Nanobody recognition of an S24 family peptidase

The target is an S24 family peptidase from Bacillota, possibly a single domain of it: MKKLWEEYSVPEGSEADFALRVEGDELEPYIERGGTALIKRGAEIRDGDVGLFFAGGDMVLRQYCEDWAGNVYLFAVNRRRSALDIRLPAADGAPICSFGRVLLGVDVPLPEI

The starting nanobody, numbered sequentially like the target, is: QVQLVESGGGSVQAGGSLRLSCAASGRTISDYAVAWFRQAPGKERENVAVIFWNPGGTYYAESVKGRFTISRDNAKNTVYLQMNSLKPEDTAVYYCAAGEPEFPISLEDGGFDYWGQGTQVTVSS

Structure prediction before any mutation:
């Protein structure tokens, strides 16, 4: 039985609940490939927040945005990886399952429309 | 510890329906990500559907989307799989599984620690 998150510890004093290794480059330049994402479980996810989501059959680390029509966008922070962006149309109706917010300490700009 | 017991399997003709149940004991199932997996003879086990703790949070494998519905009855501590428009390729042993609360899941890496014994579904032509 493999549980990847059991291999990662949260630094003492951190507000994070668990930590994940970032396998790809989707969070660059804020977290480089092989770096650690610190996750606060149960935190409210708002436009511009980077979070851990289950989408497209996989756990993904993306920047969240919801438009006024209810469409949800999960952007790769690394805009060179914009092919990894996920769009969830409001018509599909399924809410996003968030596993928490990534604690970055800085605001990440949303991409232009 | 959570224990999971599947029921509702059986034989049905193609085009028919079955409803599988996954009764949980020991812990409240609504806190878990709960999944149905299936394994046909000679094949690897594959995910069929997942239900998450948030309202409306579900996922379906492409092969069953539109035909199967996963749901939860919190009062009965039970997760269901409604299987409609069944096809012979749906023939398999179906397993209910739950992942530890507060941890992410991976359908490829297996984030599910608790498994039922399985229930056989057979769909004849």
């Amino acid at each position: 039985m493999k549980k990847l998150w059991e291999e990662y510890s949260v630094p003492e004093g951190s507000e994070a609940d668990f930590a994940l290794r970032v396998e790809g480059d989707e969070l660059e330049p804020y977290i480089e490939r092989g770096g650690t994402a610190l996750i606060k479980r149960g935190a409210e996810i708002r436009d511009g927040d980077v979070g851990l989501f289950f989408a497209g059959g996989d756990m993904v680390l993306r920047q969240y945005c919801e438009d006024w029509a209810g469409n949800v966008y999960l952007f790769a922070v690394n805009r060179r990886r914009s092919a990894l962006d996920i769009r969830l149309p409001a018509a599909d109706g399924a809410p996003i399952c968030s596993f928490g917010r990534v604690l970055l300490g800085v605001d990440v700009p949303l991409p232009e429309i | 510890q959570v224990q999971l017991v599947e029921s509702g399997g059986g034989s049905v003709q193609a085009g028919g329906s079955l409803r599988l149940s996954c009764a949980a004991s020991g812990r409240t199932i609504s806190d878990y990500a709960v999944a149905w997996f299936r394994q046909a003879p000679g094949k690897e086990r594959e995910n069929v559907a997942v239900i998450f703790w948030n309202p409306g949070g579900t996922y379906y494998a492409e092969s069953v989307k539109g035909r199967f519905t996963i749901s939860r009855d919190n009062a009965k501590n039970t997760v269901y799989l409604q299987m409609n428009s069944l096809k012979p390729e749906d023939t398999a042993v179906y397993y209910c599984a739950a992942g530890e609360p507060e941890f992410p899941i991976s359908l490829e890496d297996g984030g599910f620690d608790y498994w039922g014994q399985g229930t056989q579904v057979t769909v004849s032509s």

All structures and binding outcomes here are computed, not measured.

The first trial makes the edit P104Y in the binder's CDR3, where proline nestles against the target's W5, F18, L52 and M59. With this edit, contact with the target is predicted to weaken. No reliable pose emerges, perhaps because a compact, rigid proline fits this hydrophobic cluster better than a long phenol. The starting design remains the current lead.

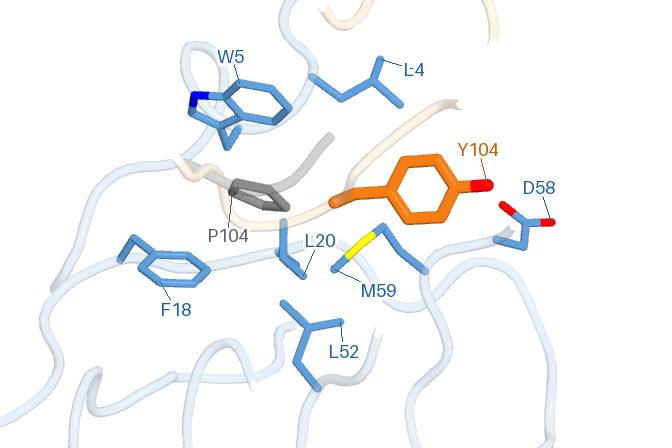
P104Y is overlaid on the earlier pose near the target's W5, F18, L52 and M59, with the old side chain gray, the new one orange and target residues blue. Each close-up shows one of several predicted models, with close polar atoms joined by dashes; the discussion ignores those that don't recur across predictions.

D113Y replaces a CDR3 aspartate that forms a salt bridge with the target's K3. In simulations of the complex, the variant is predicted to bind more favorably than the current lead. Tyrosine lies against the same lysine, whose hydrocarbon stem may offer more to a ring than its solvated charge offers to a carboxylate. This variant becomes the current lead.

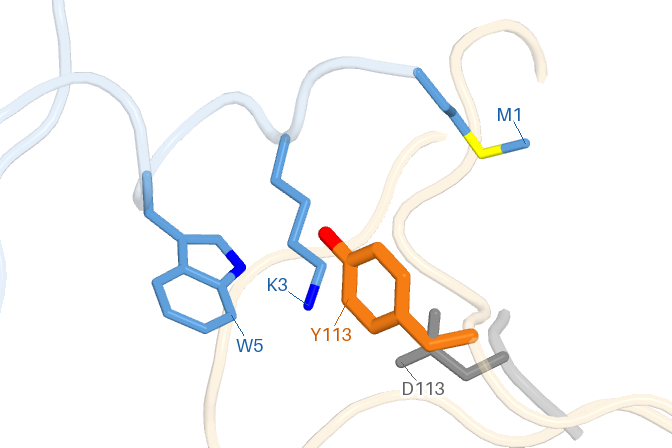
D113Y is shown with the target's M1, K3 and W5.

N54I and Y59F in CDR2 come together with F103I in CDR3. The binder's N54 grazes target residues P95 to C97, its Y59 rests on F54 and G57, and its F103 meets W5, F18 and R41. The modelled interaction loses much strength against the current lead. An amide, a hydroxyl and a ring vanish at once, and without a dependable pose none can be singled out.

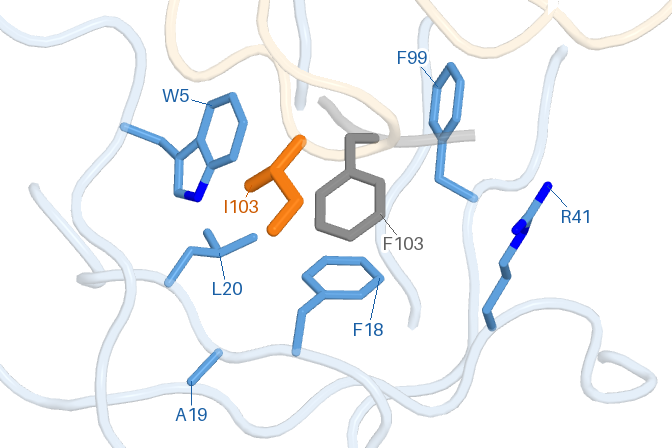
F103I is shown with the target's W5, F18, R41 and F99.

Y59D alone changes the tyrosine that covers the target's F54 and G57. Compared with the current lead, the binder shows a large predicted loss of affinity. Its placement becomes uncertain. A phenyl ring and a glycine backbone likely suit a broad aromatic partner better than a short, charged one.

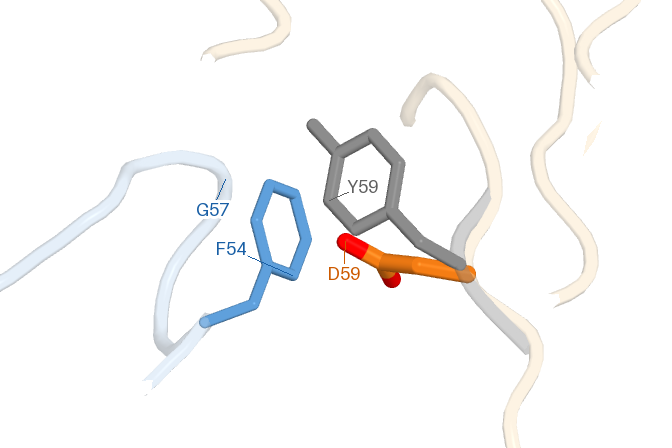
Y59D is overlaid on the earlier pose beside the target's F54 and G57.

The next trial combines Y59R, L107A and Y113M. The binder's Y59 and its CDR3 residue L107 share the target's F54 and G57, while its Y113 leans on K3. Following these edits, computed binding is much weaker. No pose is well supported. Disturbing both partners of one patch is a plausible cause, though the third edit may contribute.

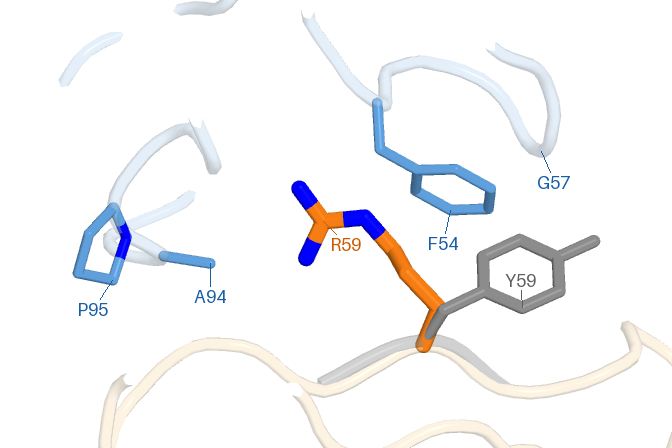
Y59R is overlaid on the earlier pose near the target's F54, G57 and P95.

Y113G removes the side chain lying along the target's K3. The predicted effect on binding is unfavorable. The complex has no clear arrangement; glycine offers the lysine neither ring nor charge, and may also loosen the loop.

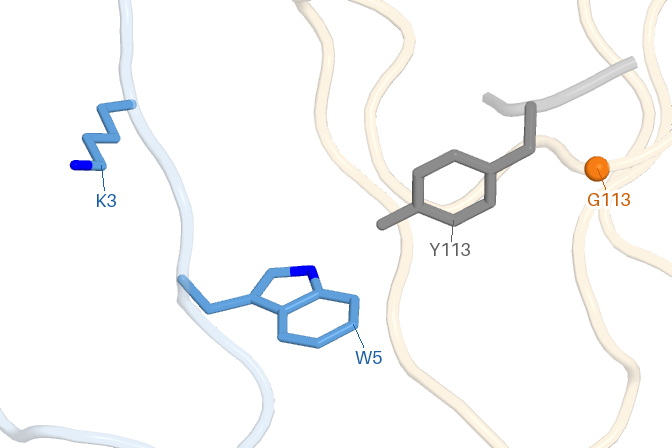
Y113G is shown with the target's K3 and W5.

F103Q puts an amide in place of the ring that contacts the target's W5, F18 and R41. When it is applied, contact with the target should weaken sharply, according to the prediction. No trustworthy pose results. In this version of the loop, nonpolar contact at that position seems to matter, and glutamine supplies it poorly.

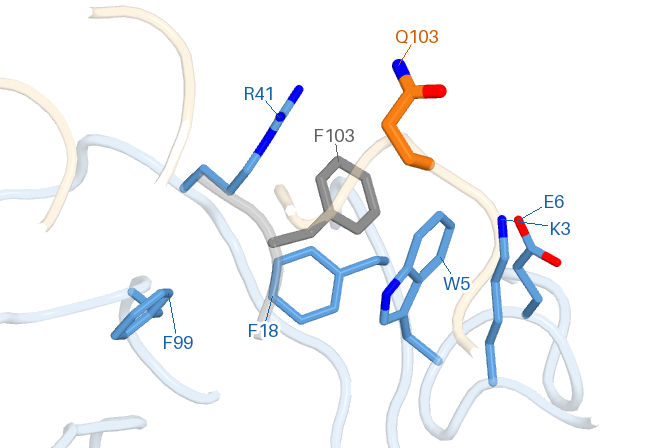
F103Q is overlaid on the earlier pose among the target's W5, F18 and R41.

W53Y, Y59S and P101W are tried together. The binder's W53, in CDR2, presses on the target's C97 and F99, its Y59 covers F54 and G57, and the backbone of its P101, in CDR3, hydrogen-bonds to R41. In simulations, the variant is expected to bind far less favorably than the current lead. With the pose unresolved, either reduced aromatic surface or a reshaped CDR3 could be responsible.

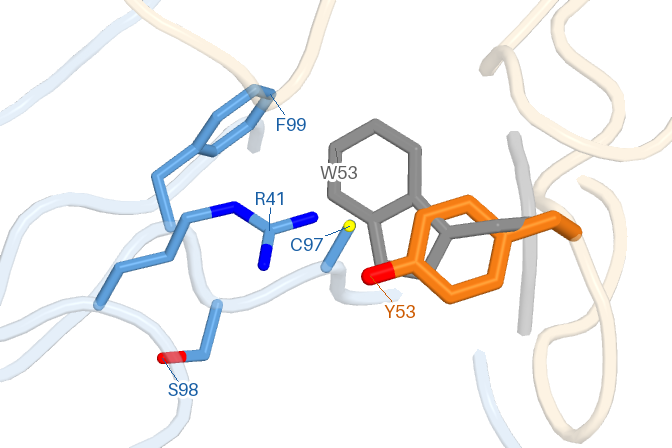
W53Y is shown with the target's C97, S98 and F99.

N54D, I105L and Y113D alter, respectively, a light contact with the target's P95 to C97, a CDR3 contact with its F54, and the contact with its K3. The computed interaction loses considerable strength. No firm pose is found. Undoing D113Y probably costs something, but the new charge at position 54 and the shifted branch at 105 may too.

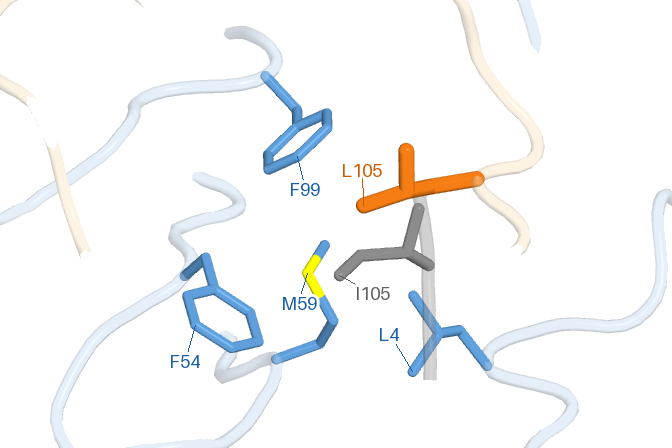
I105L is shown with the target's F54, M59 and F99.

E100I changes a CDR3 glutamate that has no persistent contact with the target. Relative to the current lead, predicted affinity falls steeply, and the pose becomes unreliable. The contacts do not explain this, although the glutamate might help shape its own loop.

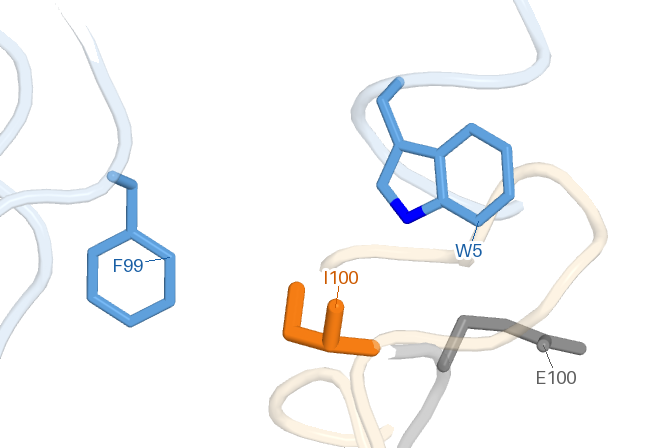
E100I is overlaid on the earlier pose near the target's W5 and F99.

G56M, P101E and Y113Q follow. The binder's G56, in CDR2, skims the target's P95, while its P101 bonds through the backbone to R41 and its Y113 meets K3. After these edits, modelled binding is far weaker, with no convincing pose. Replacing glycine and proline can alter loop geometry, but such effects cannot be separated from the loss of the tyrosine.

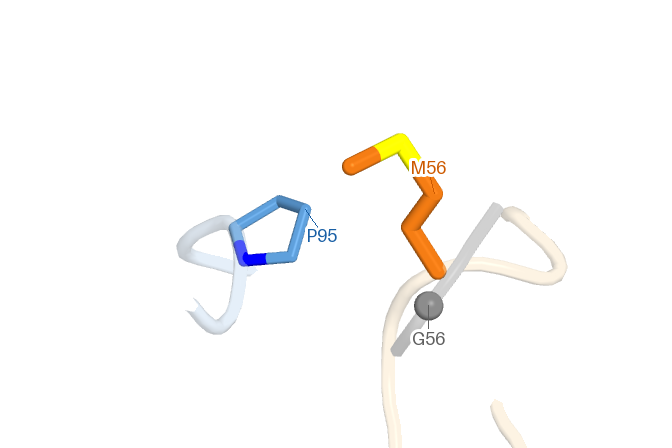
G56M is overlaid on the earlier pose beside the target's P95.

P104I returns to the proline set among the target's W5, F18, L52 and M59. The prediction for binding is strongly unfavorable, and no settled pose appears. Since both tyrosine and isoleucine fare poorly, hydrophobicity seems insufficient here; proline's shape and backbone constraint are the likelier requirements.

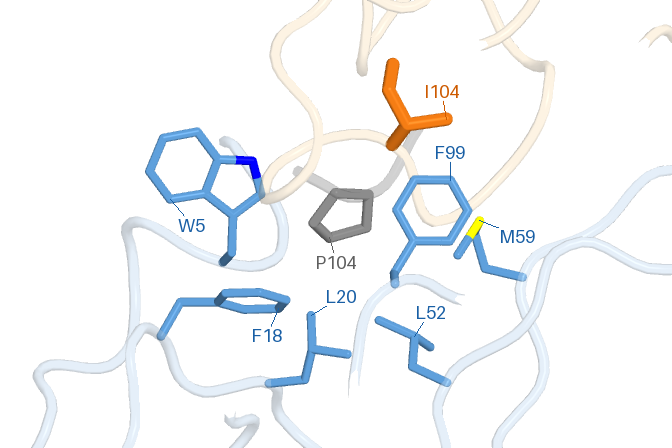
P104I is overlaid on the earlier pose among the target's W5, F18, L52 and M59.

E102Y, F103V and Y113D all fall in CDR3. The binder's E102 only brushes the target's F18, R41 and F99, its F103 contacts W5, F18 and R41, and its Y113 lies on K3. With these edits, contact with the target is expected to strengthen greatly. The new Y102 rests against the target's R41, G42 and F99 and makes a backbone hydrogen bond to R41. V103 just reaches the target's F99, D113 makes no lasting contact, and the binder's Y59 adds contact with the target's G56. Tyrosine suits the flat faces of arginine and phenylalanine, and the smaller valine may leave it room, but no edit is isolated. This variant becomes the current lead.

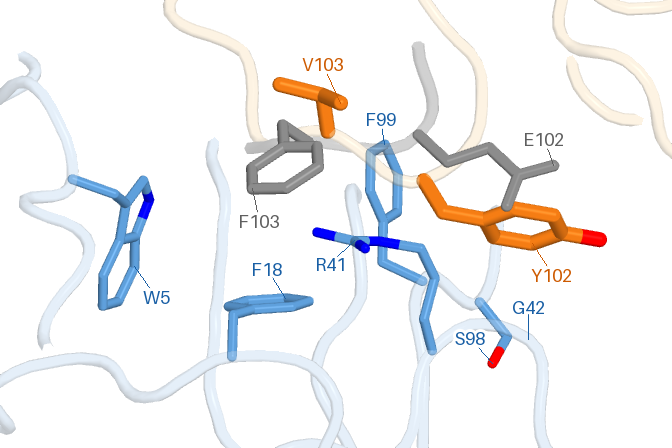
E102Y and F103V are shown with the target's F18, R41, G42 and F99.

F52I changes the CDR2 phenylalanine that spans the target's F54, C97 and F99. In simulations, the variant is predicted to bind much less favorably than the current lead and lacks a credible pose. Isoleucine is hydrophobic but probably lacks the reach and flat face to engage both target rings.

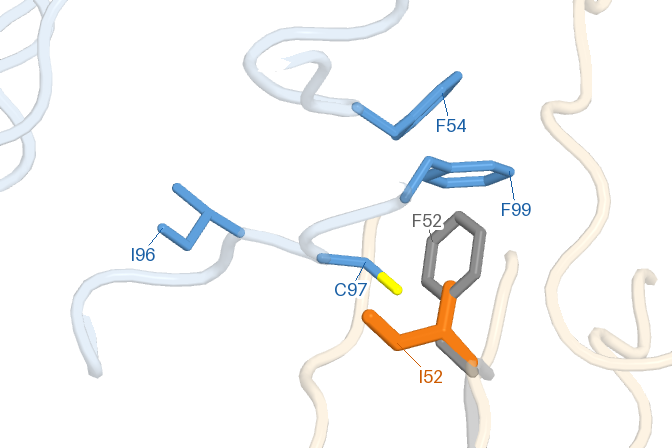
F52I is overlaid on the earlier pose among the target's F54, C97 and F99.

W53L edits the neighboring tryptophan, which covers the target's C97 and F99. The predicted interaction loses a great deal of strength, leaving the pose in doubt. This stretch of strand appears to need the wide surface of an indole.

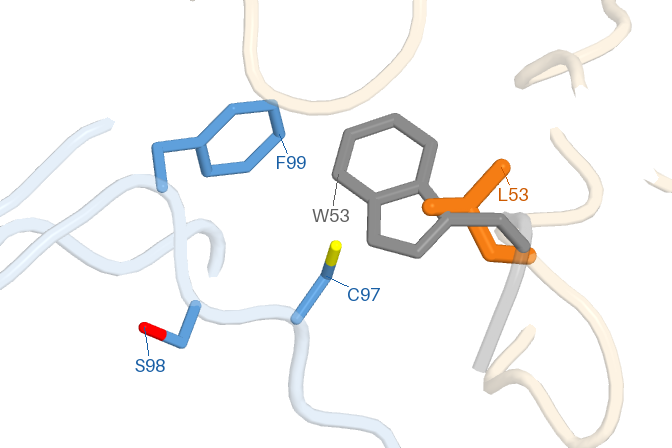
W53L is shown with the target's C97, S98 and F99.

G56I, S106W and L107Q come as a set. The binder's G56 is in faint contact with the target's G93 and P95, its S106 in CDR3 with K3 and L4, and its L107 sits on F54 and G57. Against the current lead, computed affinity drops heavily. No reliable pose shows whether added bulk at the margins or a polar group on the hydrophobic patch matters more.

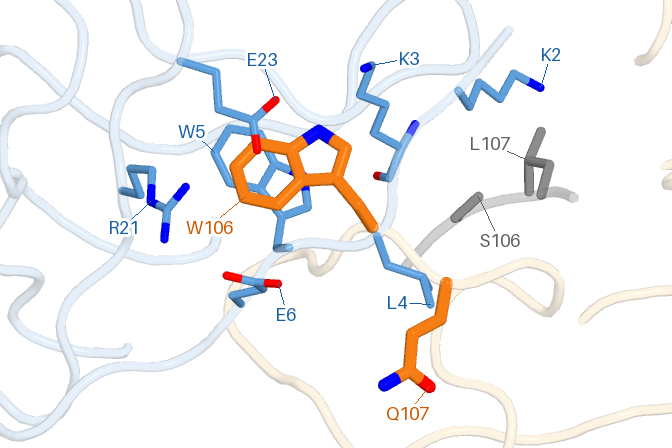
S106W and L107Q are overlaid on the earlier pose near the target's K3, L4 and W5.

T58G, Y59N and L107S affect a CDR2 threonine that skirts the target's P95 and the two residues sharing its F54 and G57, with Y59 also reaching its G56. Following these edits, the binder is predicted to bind much more weakly, with no defined pose. Small polar side chains probably leave the target's F54 poorly covered, though the glycine may also play a part.

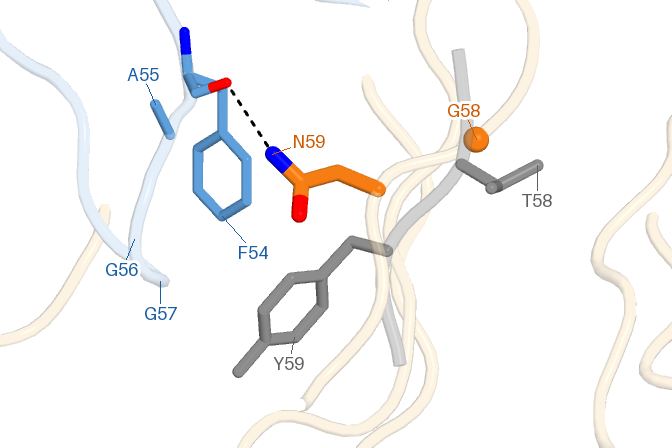
Y59N and T58G are shown with target residues F54 to G57.

T58N, Y102R and S106A change two light contacts, at the target's P95 and at its K3 and L4, along with the tyrosine on its R41, G42 and F99. The computed verdict on binding is highly unfavorable, and the pose is uncertain. Placing arginine beside the target's R41 could trade ring packing for repulsion, but that edit is not tested alone.

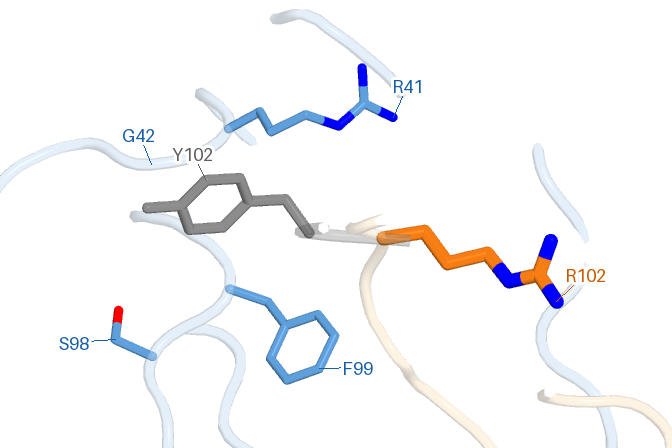
Y102R is overlaid on the earlier pose beside the target's R41, G42 and F99.

T58P, Y59H and D109N alter the binder's slight contact with the target's P95, its cover over F54, G56 and G57, and a marginal CDR3 contact with L4. When they are applied, modelled contact with the target weakens markedly. The pose shifts: H59 retains only the target's F54, P58 and N109 make no stable contact, and the binder's N54 moves its hydrogen bond from the backbone of the target's I96 to that of S98. The smaller ring and a proline-constrained CDR2 may both contribute.

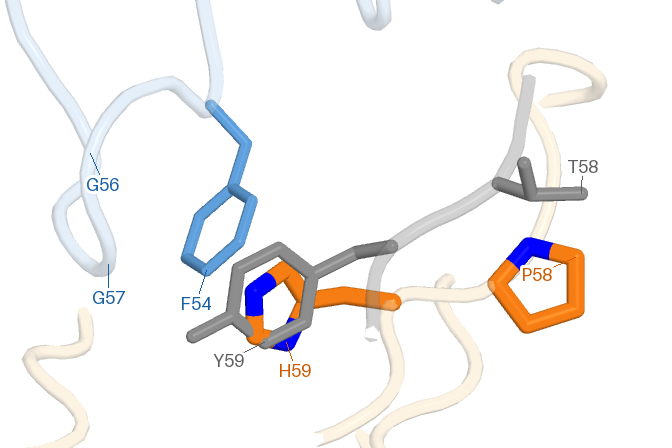
Y59H and T58P are shown with the target's F54, G56 and G57.

The best design overall carries E102Y and F103V, with position 113 back at its original aspartate. It is predicted to bind far better than the start, with moderate confidence in the interface. Its sequence is: QVQLVESGGGSVQAGGSLRLSCAASGRTISDYAVAWFRQAPGKERENVAVIFWNPGGTYYAESVKGRFTISRDNAKNTVYLQMNSLKPEDTAVYYCAAGEPYVPISLEDGGFDYWGQGTQVTVSS

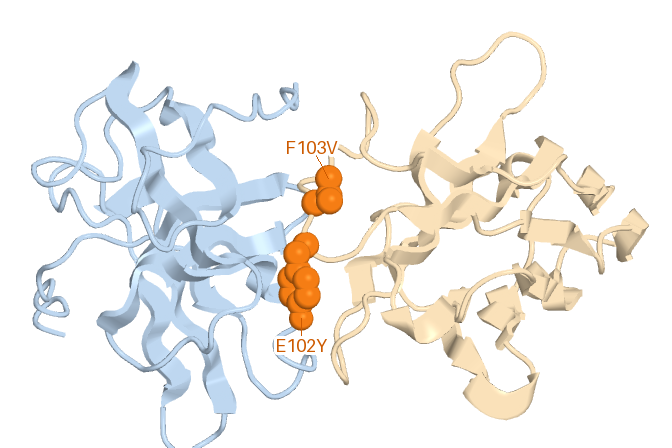
The final complex is shown with the target pale blue, the binder pale orange and side chains that differ from the start as orange spheres.

The predictions favor a binder that covers this target's hydrophobic strands with rings. In CDR2, they favor F52 and W53 over the target's C97 and F99, with F52 also reaching its F54, and the amide of N54 bonded to the backbone of its I96. The target's F54 is further enclosed by the binder's aromatic Y59 and aliphatic I105 and L107. In CDR3, they favor P104 against the target's W5, F18 and M59, and Y102, accompanied by V103, against its R41, G42 and F99. Tyrosine at 113 helps in the starting loop, but the best design does without it. The predictions disfavor aliphatic replacements at binder positions 52 and 53, a short charged residue at 59, loss of proline at 104, and isoleucine for E100, even though that glutamate makes no steady contact with the target.